# A minibinder interface on a TetR/AcrR family regulator

This site asks a binder to cover a broad, mostly helical surface where aromatic and aliphatic side chains lie among charges, hydroxyls and exposed backbone. Burying the nonpolar parts is favorable, but a polar group that loses its water needs a new partner. The target is a TetR/AcrR family transcriptional regulator from Bacillales, and the binder is a 65-residue minibinder with three helices.

Target sequence: MNNEKSNNPISIRSRKWIIDALLKLMEEKPYDKISIKEISDRAGLVRKTFYRNFESKEDVLYEYITELMKEAEKAFEALDSLTPYSMSYAYFEFWHEHVDFLRLIHKNNLFIIILKHLEKYAPTVFVKFKAHVMKDFDDTFLKYYNEFHSAGIWHMLEKWIASGAQETPKQLAQIYSDISLNKPHLKI

Starting binder sequence: MLEFLIELEEELKNPDEKKFVRLFMRAYRSIVKEAGGKKTEEEIEEIMITPFYLLLQYFLNLIAQ

Folding the sequences together gives this model.
């Protein structure tokens, strides 16, 4: 990142307007065809103001993801009990509330780009946690184990969208938690 | 595992990293309580994989900011 984001009211408002402009434009045309000029014009801002806040339109998308993650975090904090099922339910319920966003990123082939963005960071807490809890894991095994779990959860959302979004948050949470506990659902 | 998580939370400076550890500790306590003494530590750690990766997905982007 070339600078730290400002928290003053003008910058917060400009970033919000730019985010809203990008999301609206994505409803109208392919993401690849959206220019920074169009985003700036739609936000009612000059291009200079765009570049004071973001380096690229991808950074606008990533800022919106960060805002969504802050909202999703509150859902976990609100749970009385944090179990595989309750956390899975909160996860899928949150994304069900944001299904229109998931449709936009699916339509524009952005699921994989967002996943790669999330995976490139290795904060100290995760390095130390893995070194302690997974100390007996072979390094090559752990590399694919991490990818399997991170990508698997994220891809379930895209599969759900691509299949018509028919399953409820409760159904998806039960499926995911049971897969994680090796409890397959069988035909009756 | 709990002693490790307590020490880790105290060492960390980043508020989002601290929050990750606190939520993970809450998950650990919930799962231990639900087990009612009937599961080994290894079995508890296997159950903790789901909480870990769900929390990881949210906190990676927040912590990187």
């Amino acid at each position: 990142m070339n600078n730290e984001k400002s928290n003053n009211p003008i910058s917060i408002r400009s970033r919000k307007w730019i985010i809203d402009a990008l999301l609206k434009l994505m409803e109208e045309k392919p993401y690849d065809k959206i220019s920074i000029k169009e985003i700036s014009d739609r936000a009612g801002l000059v291009r200079k103001t765009f570049y004071r806040n973001f380096e690229s339109k991808e950074d606008v998308l990533y800022e919106y993801i960060t805002e969504l993650m802050k909202e999703a975090e509150k859902a976990f904090e609100a749970l009385d009990s944090l179990t595989p099922y309750s956390m899975s339910y909160a996860y899928f319920e949150f994304w069900h509330e944001h299904v229109d966003f998931l449709r936009l990123i699916h339509k524009n082939n952005l699921f994989i780009i967002i996943l790669k963005h999330l995976e490139k960071y290795a904060p100290t807490v995760f390095v130390k946690f893995k070194a302690h809890v997974m100390k007996d894991f072979d390094d090559t095994f752990l590399k694919y184990y991490n990818e399997f779990h991170s990508a698997g959860i994220w891809h379930m959302l895209e599969k759900w969208i691509a299949s018509g979004a028919q399953e409820t948050p409760k159904q998806l949470a039960q499926i995911y938690s049971d897969i994680s506990l090796n409890k397959p659902h069988l035909k009756i | 595992m709990l002693e490790f998580l307590i020490e880790l939370e105290e060492e960390l400076k980043n508020p989002d990293e601290k929050k990750f550890v606190r939520l993970f500790m809450r998950a650990y306590r919930s799962i231990v309580k639900e087990a009612g003494g009937k599961k080994t530590e290894e079995e508890i750690e296997e159950i903790m994989i789901t909480p870990f990766y769900l929390l990881l997905q949210y906190f990676l982007n927040l912590i990187a900011q």

All structures and binding changes here are computational predictions, and none has been measured. Each trial makes one mutation in the binder and is compared with the baseline, the best design up to that point.

## Helix 2 and the target surface it faces

Trial 1 is L23P, in helix 2, where the leucine rests against target E77. The variant's affinity for the target is estimated to be far lower than that of the baseline. No reliable bound arrangement emerges, so the proline's contacts are unknown. Proline lacks the backbone NH that a helix needs for its hydrogen bonds, and it probably distorts helix 2.

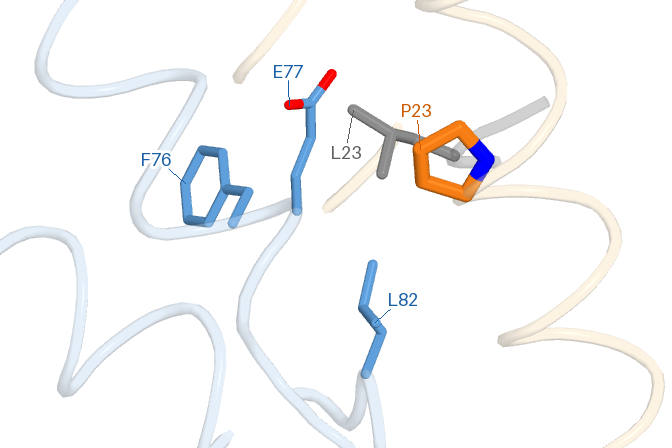
L23P laid onto the earlier design's pose, with the old side chain in gray, the new one in orange and target F76, E77 and L82 in blue. Only one of the repeated predictions is pictured each time, with dashes for its possible hydrogen bonds; the text counts only contacts that most of the models share.

Trial 2, E17V, replaces a glutamate early in helix 2 that hydrogen bonds to the backbone of target T124 and V125 and lies against V125. Once the valine is in place, the binder is predicted to bind much more loosely, so E17 stays. This variant also cannot be placed on the target with confidence. A valine side chain cannot make those hydrogen bonds, which may be what positions this end of the helix.

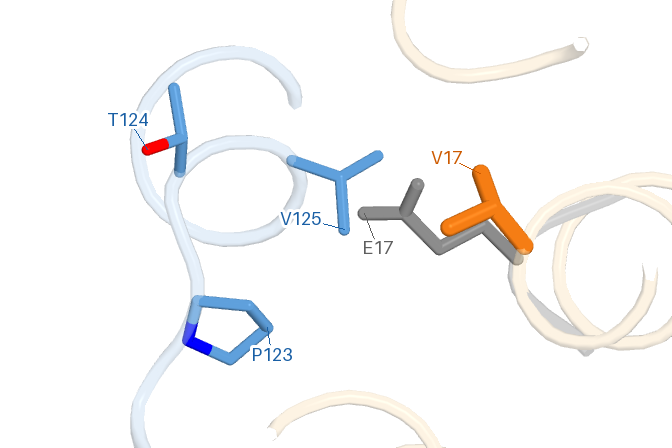
E17V beside target P123, T124 and V125.

## Helix 3 and its neighboring target helices

Trial 3 is N61F, near the end of helix 3. The asparagine hydrogen bonds to target T66 and H117 and touches L118. With N61F, predicted binding improves greatly, and the variant becomes the baseline. The ring sits among target I65, M69, I114 and L118, while a backbone hydrogen bond links the residue to T66. This pocket is largely nonpolar, so filling it with an aromatic ring is probably worth more than the amide's hydrogen bonds.

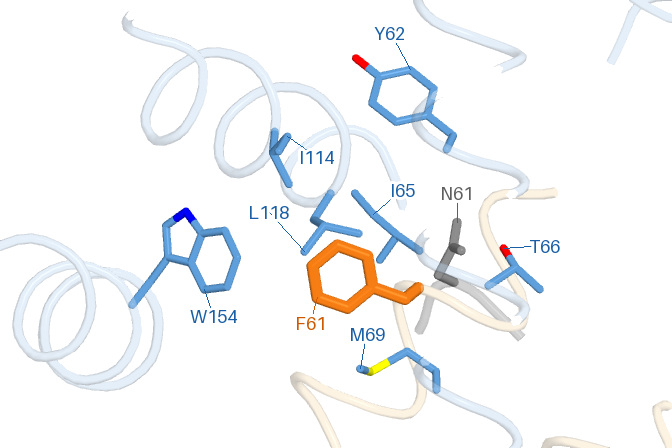
N61F among target I65, T66, M69, I114 and L118.

Trial 4, Y53N, changes a helix 3 tyrosine that contacts target M134, Y145, N146 and H149 and hydrogen bonds to N146. The variant's affinity is estimated to be lower than the baseline's, and Y53 is kept. The asparagine reaches only target H149, where it forms a hydrogen bond. That bond apparently does not make up for the broad surface the ring covers.

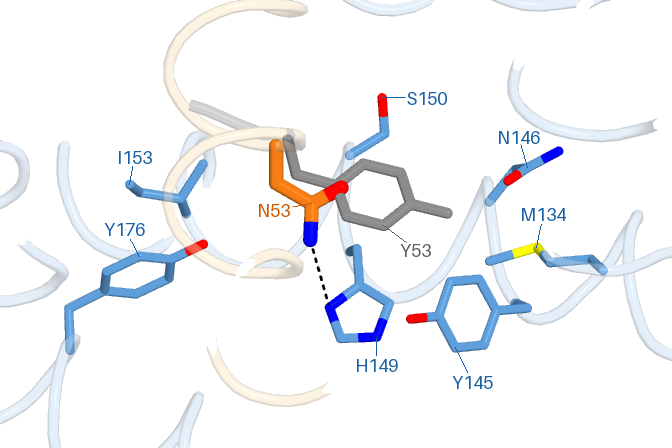
Y53N with target M134, Y145, N146 and H149.

## Helix 1, its flanking loops and the face of helix 3

Trial 5 is F4L, in helix 1, where the phenylalanine lies against target F129 and H132. With leucine there, the binder is expected to bind about as before, and the baseline is unchanged. The leucine meets target V133 instead, while binder L8 picks up F129 and H132. Neighboring side chains seem able to cover for the missing ring.

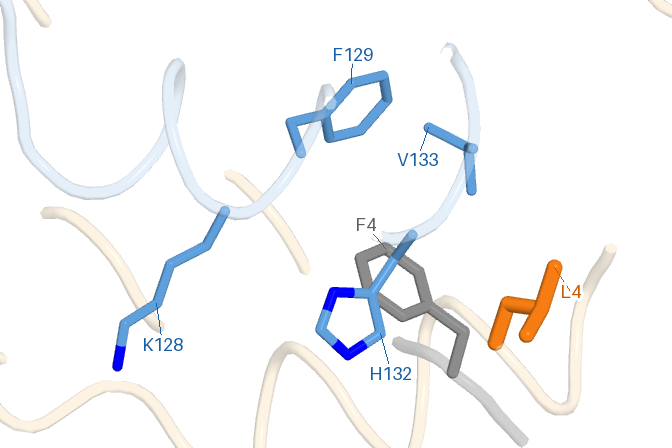
F4L near target K128, F129, H132 and V133.

Trial 6, L60M, alters a helix 3 leucine that touches target L118 and P123. Modelled binding holds steady, and the mutation is not carried forward. Methionine keeps both contacts and adds target Y121. The two side chains are similar in size and character, which may explain why the extra reach counts for little.

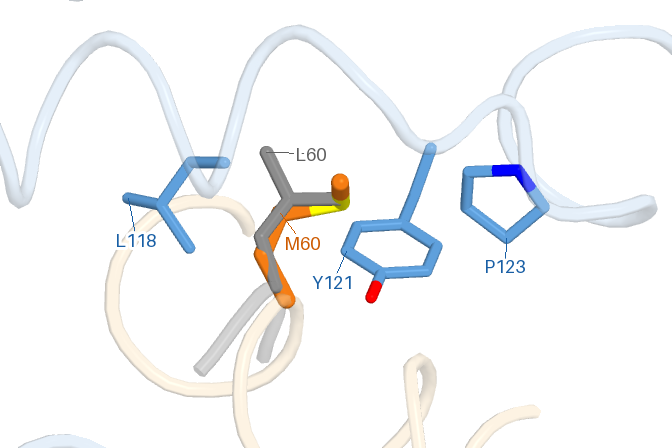
L60M beside target L118, Y121 and P123.

Trial 7 is L12V, in the loop after helix 1, where the leucine contacts target T124 and V125. Estimated affinity is close to that of the baseline, which keeps L12. The shorter valine touches only T124, but binder L8 now meets target V125, plausibly offsetting the loss.

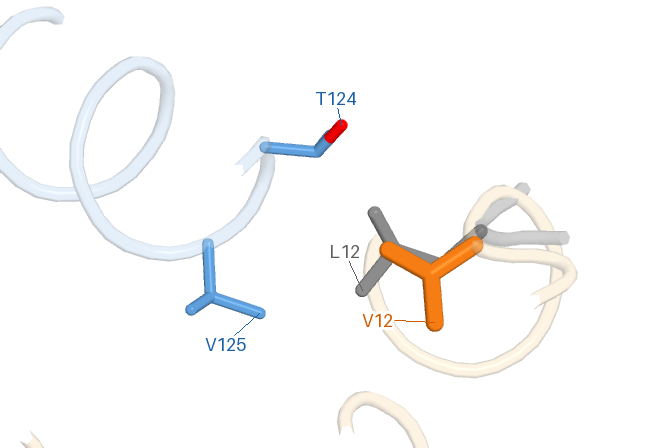
L12V next to target T124 and V125.

Trial 8, Y53R, returns to the tyrosine that spans target M134, Y145, N146 and H149. With arginine in its place, the binder is predicted to bind far more loosely, and the mutation is dropped. The arginine loses target M134 but still lies along Y145 and H149 and hydrogen bonds to N146. Together with Y53N, this suggests that the site favors a rigid aromatic ring and that a hydrogen bond alone is not enough. The contacts do not explain why arginine costs so much, though partly burying a charge may contribute.

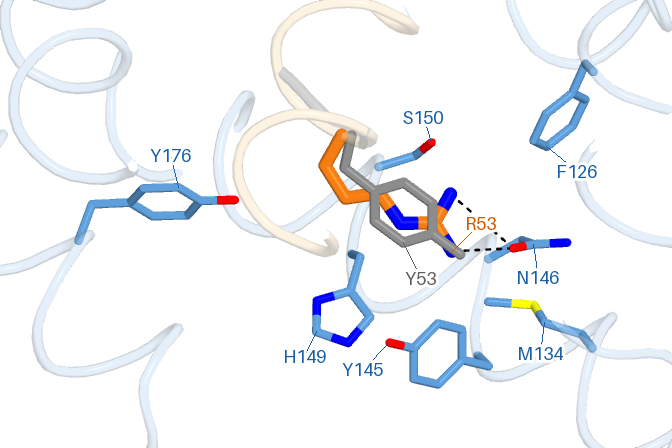
Y53R with target M134, Y145, N146 and H149.

Trial 9 is M1F, at the binder's N terminus, where the methionine touches target V133. With M1F, computed binding is essentially unchanged, so M1 remains. The ring keeps V133 and adds target F129. Chain ends tend to be mobile, which could limit the value of an added contact here.

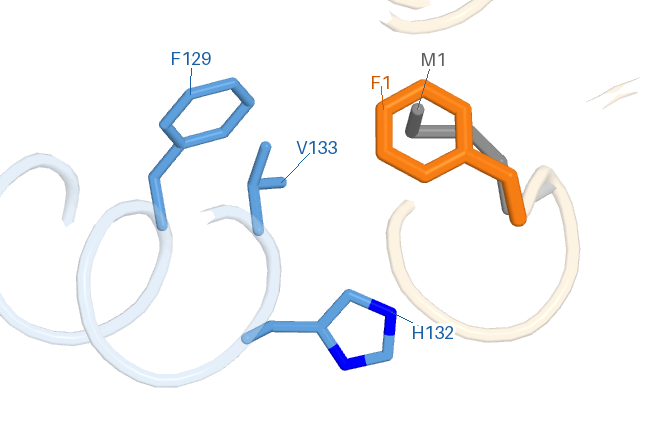
M1F near target F129, H132 and V133.

## The middle turns of helices 2 and 3

Trial 10, F24L, changes a helix 2 phenylalanine that leans on target F129. The variant's affinity is estimated to be higher than the baseline's, and the baseline becomes N61F+F24L. The leucine also contacts F129. Elsewhere, binder L23 gains target L82 and binder I49 gains target M134, while a few other contacts are lost. The smaller side chain may let the helices settle differently, but the contacts offer no clear explanation.

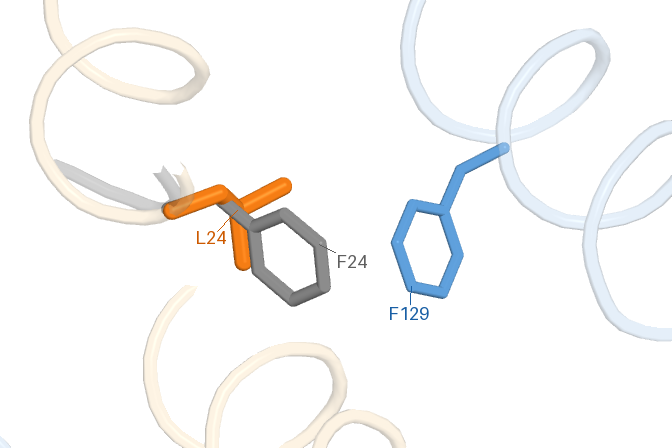
F24L against target F129.

Trial 11 is R26W. This helix 2 arginine hydrogen bonds to the backbone of target E77 and L79 and rests on L82. Once tryptophan replaces it, the binder is expected to hold the target much more loosely, so R26 is retained. The indole touches target E77, L79, S81 and L82, but both hydrogen bonds are gone, and binder L23 loses target F76 and E77. Arginine probably suits the backbone carbonyls exposed where the target helix turns into a loop, and a bulky ring is a poor substitute.

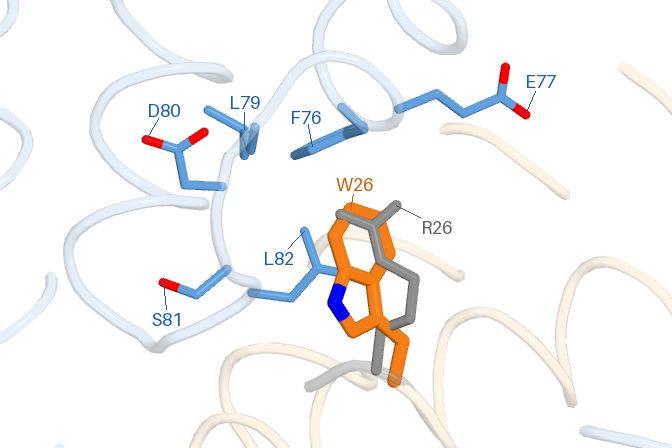
R26W alongside target E77, L79, S81 and L82.

Trial 12, L56F, replaces a helix 3 leucine in contact with target F126. Predicted binding stays level, and the baseline stands. The phenylalanine keeps F126 and reaches target S150, while binder L54 loses target I153. There seems to be room for a larger residue but no net benefit from it.

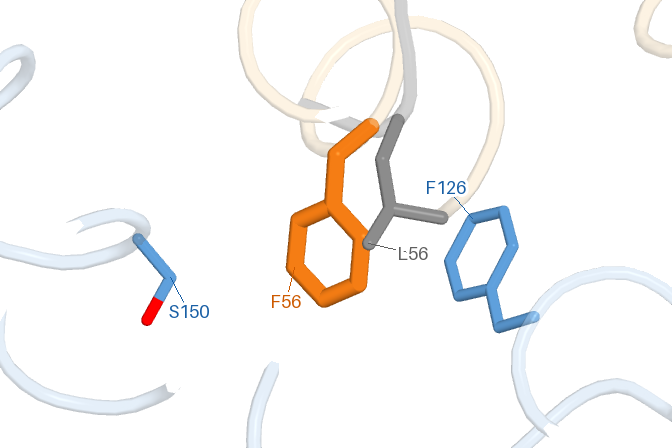
L56F with target F126 and S150.

Trial 13 is Y58V, also in helix 3. In the current baseline, the tyrosine sits among target M69, A72, F76, Y91 and F94 and hydrogen bonds to the backbone of Y91. The variant's affinity is estimated to be far higher, making N61F+F24L+Y58V the baseline. Valine gives up F94 and the hydrogen bond but contacts target M69, A72, E73, F76 and Y91. Binder F20 and L60 both gain target F126, and binder T50 gains a hydrogen bond to target S180. A likely reading is that tyrosine crowds this pocket, whereas valine lets the whole helix seat better.

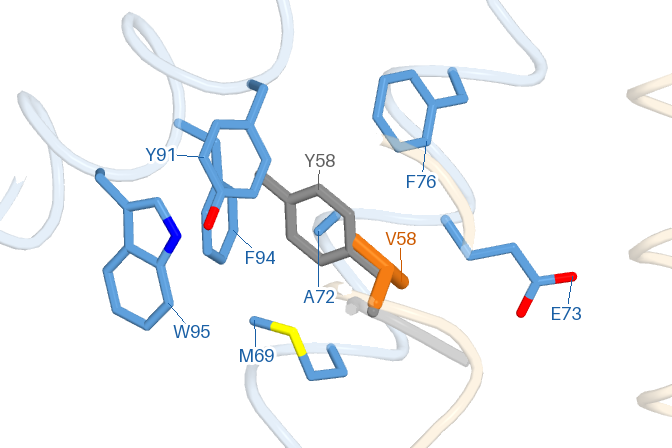
Y58V among target M69, A72, E73, F76, Y91 and F94.

## Along the length of helix 3

Trial 14, A64M, changes an alanine near the binder's C terminus that touches target Y121. With methionine there, the binder is modelled to bind as before, and A64 stays. The longer side chain still meets only Y121, so its extra atoms probably face solvent.

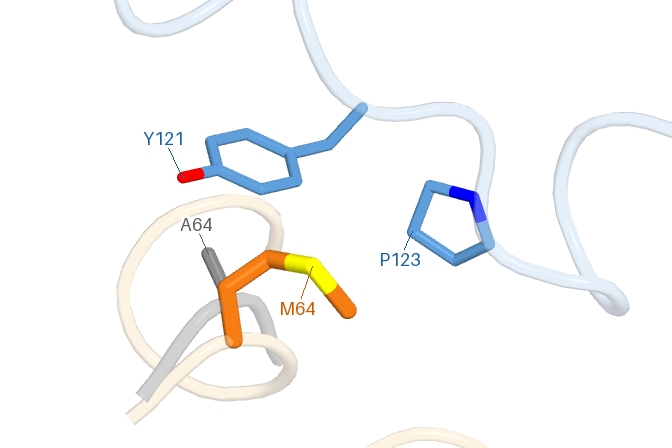
A64M near target Y121 and P123.

Trial 15 is T50K, early in helix 3. The threonine contacts target P84 and S180 and hydrogen bonds to S180. With T50K, predicted binding weakens, and the baseline keeps T50. The lysine trades those interactions for a contact with target Y176, and binder I47 loses target L181. A short hydroxyl side chain appears to fit this spot better than a long, charged one.

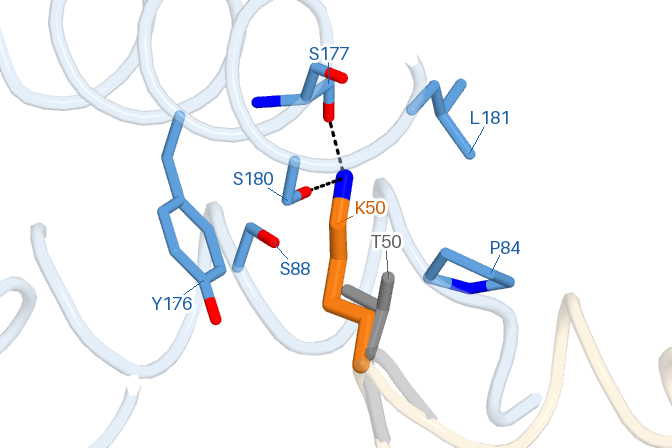
T50K with target P84, Y176, S180 and L181.

Trial 16 applies L60M to the current baseline, where the leucine touches target F126 as well as L118 and P123. Estimated affinity is close to the baseline's, and L60 remains. Methionine exchanges target F126 for Y121 and keeps the other two. As in trial 6, either nonpolar side chain seems adequate.

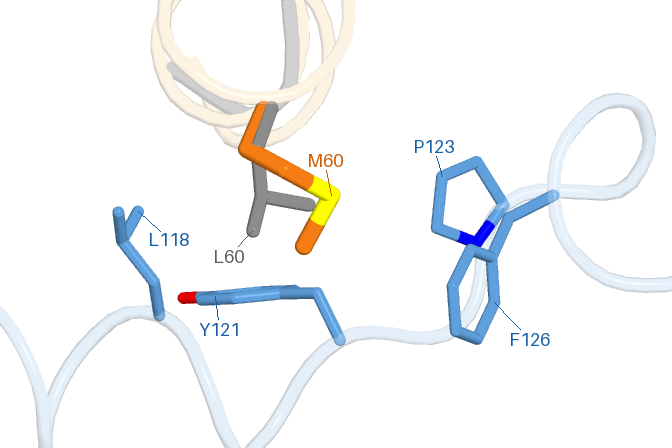
L60M beside target L118, Y121, P123 and F126.

Trial 17, L54P, replaces a leucine in the middle of helix 3 that is surrounded by target M87, S88, Y91 and Y176. Once proline is introduced, the binder is predicted to bind more loosely, so L54 is kept. The proline retains target Y91 and Y176 and adds I153, but no longer reaches M87 or S88. A less completely filled pocket and strain in the helix probably both contribute.

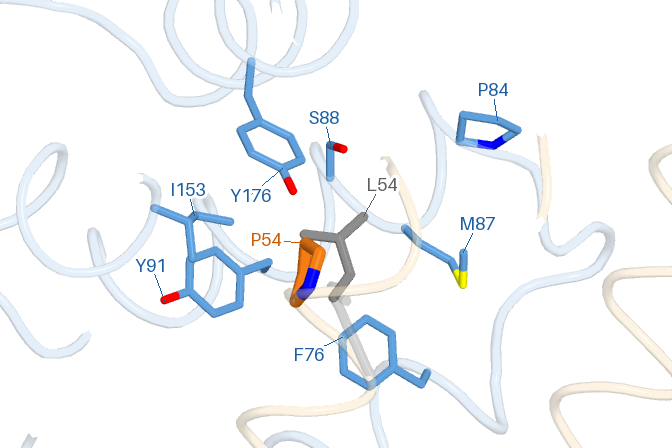
L54P among target M87, S88, Y91, I153 and Y176.

Trial 18 is L60Q, at the leucine that lies against target L118, P123 and F126. With L60Q, computed binding holds steady, and the baseline is unchanged. Glutamine loses F126, still touches L118 and P123, and hydrogen bonds to the backbone of target L118 and Y121. Those bonds may balance the lost nonpolar contact. Taken with L60M, the result suggests that this position accepts medium-sized, uncharged side chains of differing polarity.

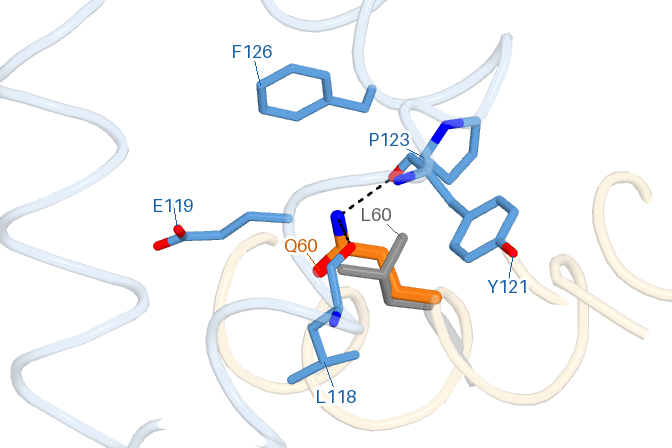
L60Q beside target L118, Y121, P123 and F126.

## The interface as a whole

The best design overall is N61F+F24L+Y58V. It is predicted to bind far more tightly than the starting design, and its interface is modelled with confidence.

Final binder sequence: MLEFLIELEEELKNPDEKKFVRLLMRAYRSIVKEAGGKKTEEEIEEIMITPFYLLLQVFLFLIAQ

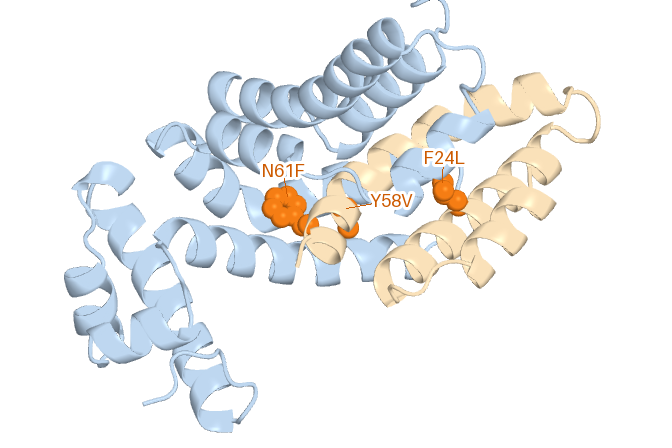
The final complex, with the target in pale blue, the binder in pale orange and the side chains changed by N61F+F24L+Y58V as orange spheres.

The predictions favor an interface carried by helix 3, with each side chain sized to its pocket. Binder position 61 favors phenylalanine against target I65, M69, I114 and L118, while position 58 favors a compact valine over tyrosine beside target A72 and F76. Position 54 prefers leucine to proline, position 53 prefers tyrosine along target Y145, N146 and H149, and position 50 prefers a small hydroxyl side chain near target S180.

On helix 2, the predictions favor leucine over phenylalanine at position 24, and they favor keeping E17 and R26, which both hydrogen bond to the target backbone. Binder positions 1, 4, 12, 56, 60 and 64 tolerate the mutations tried without benefiting from them.

The changes predicted to do harm are proline within either of these helices, nonpolar replacements for E17 or R26, loss of the ring at position 53, and a long, positively charged side chain at position 50 or 53.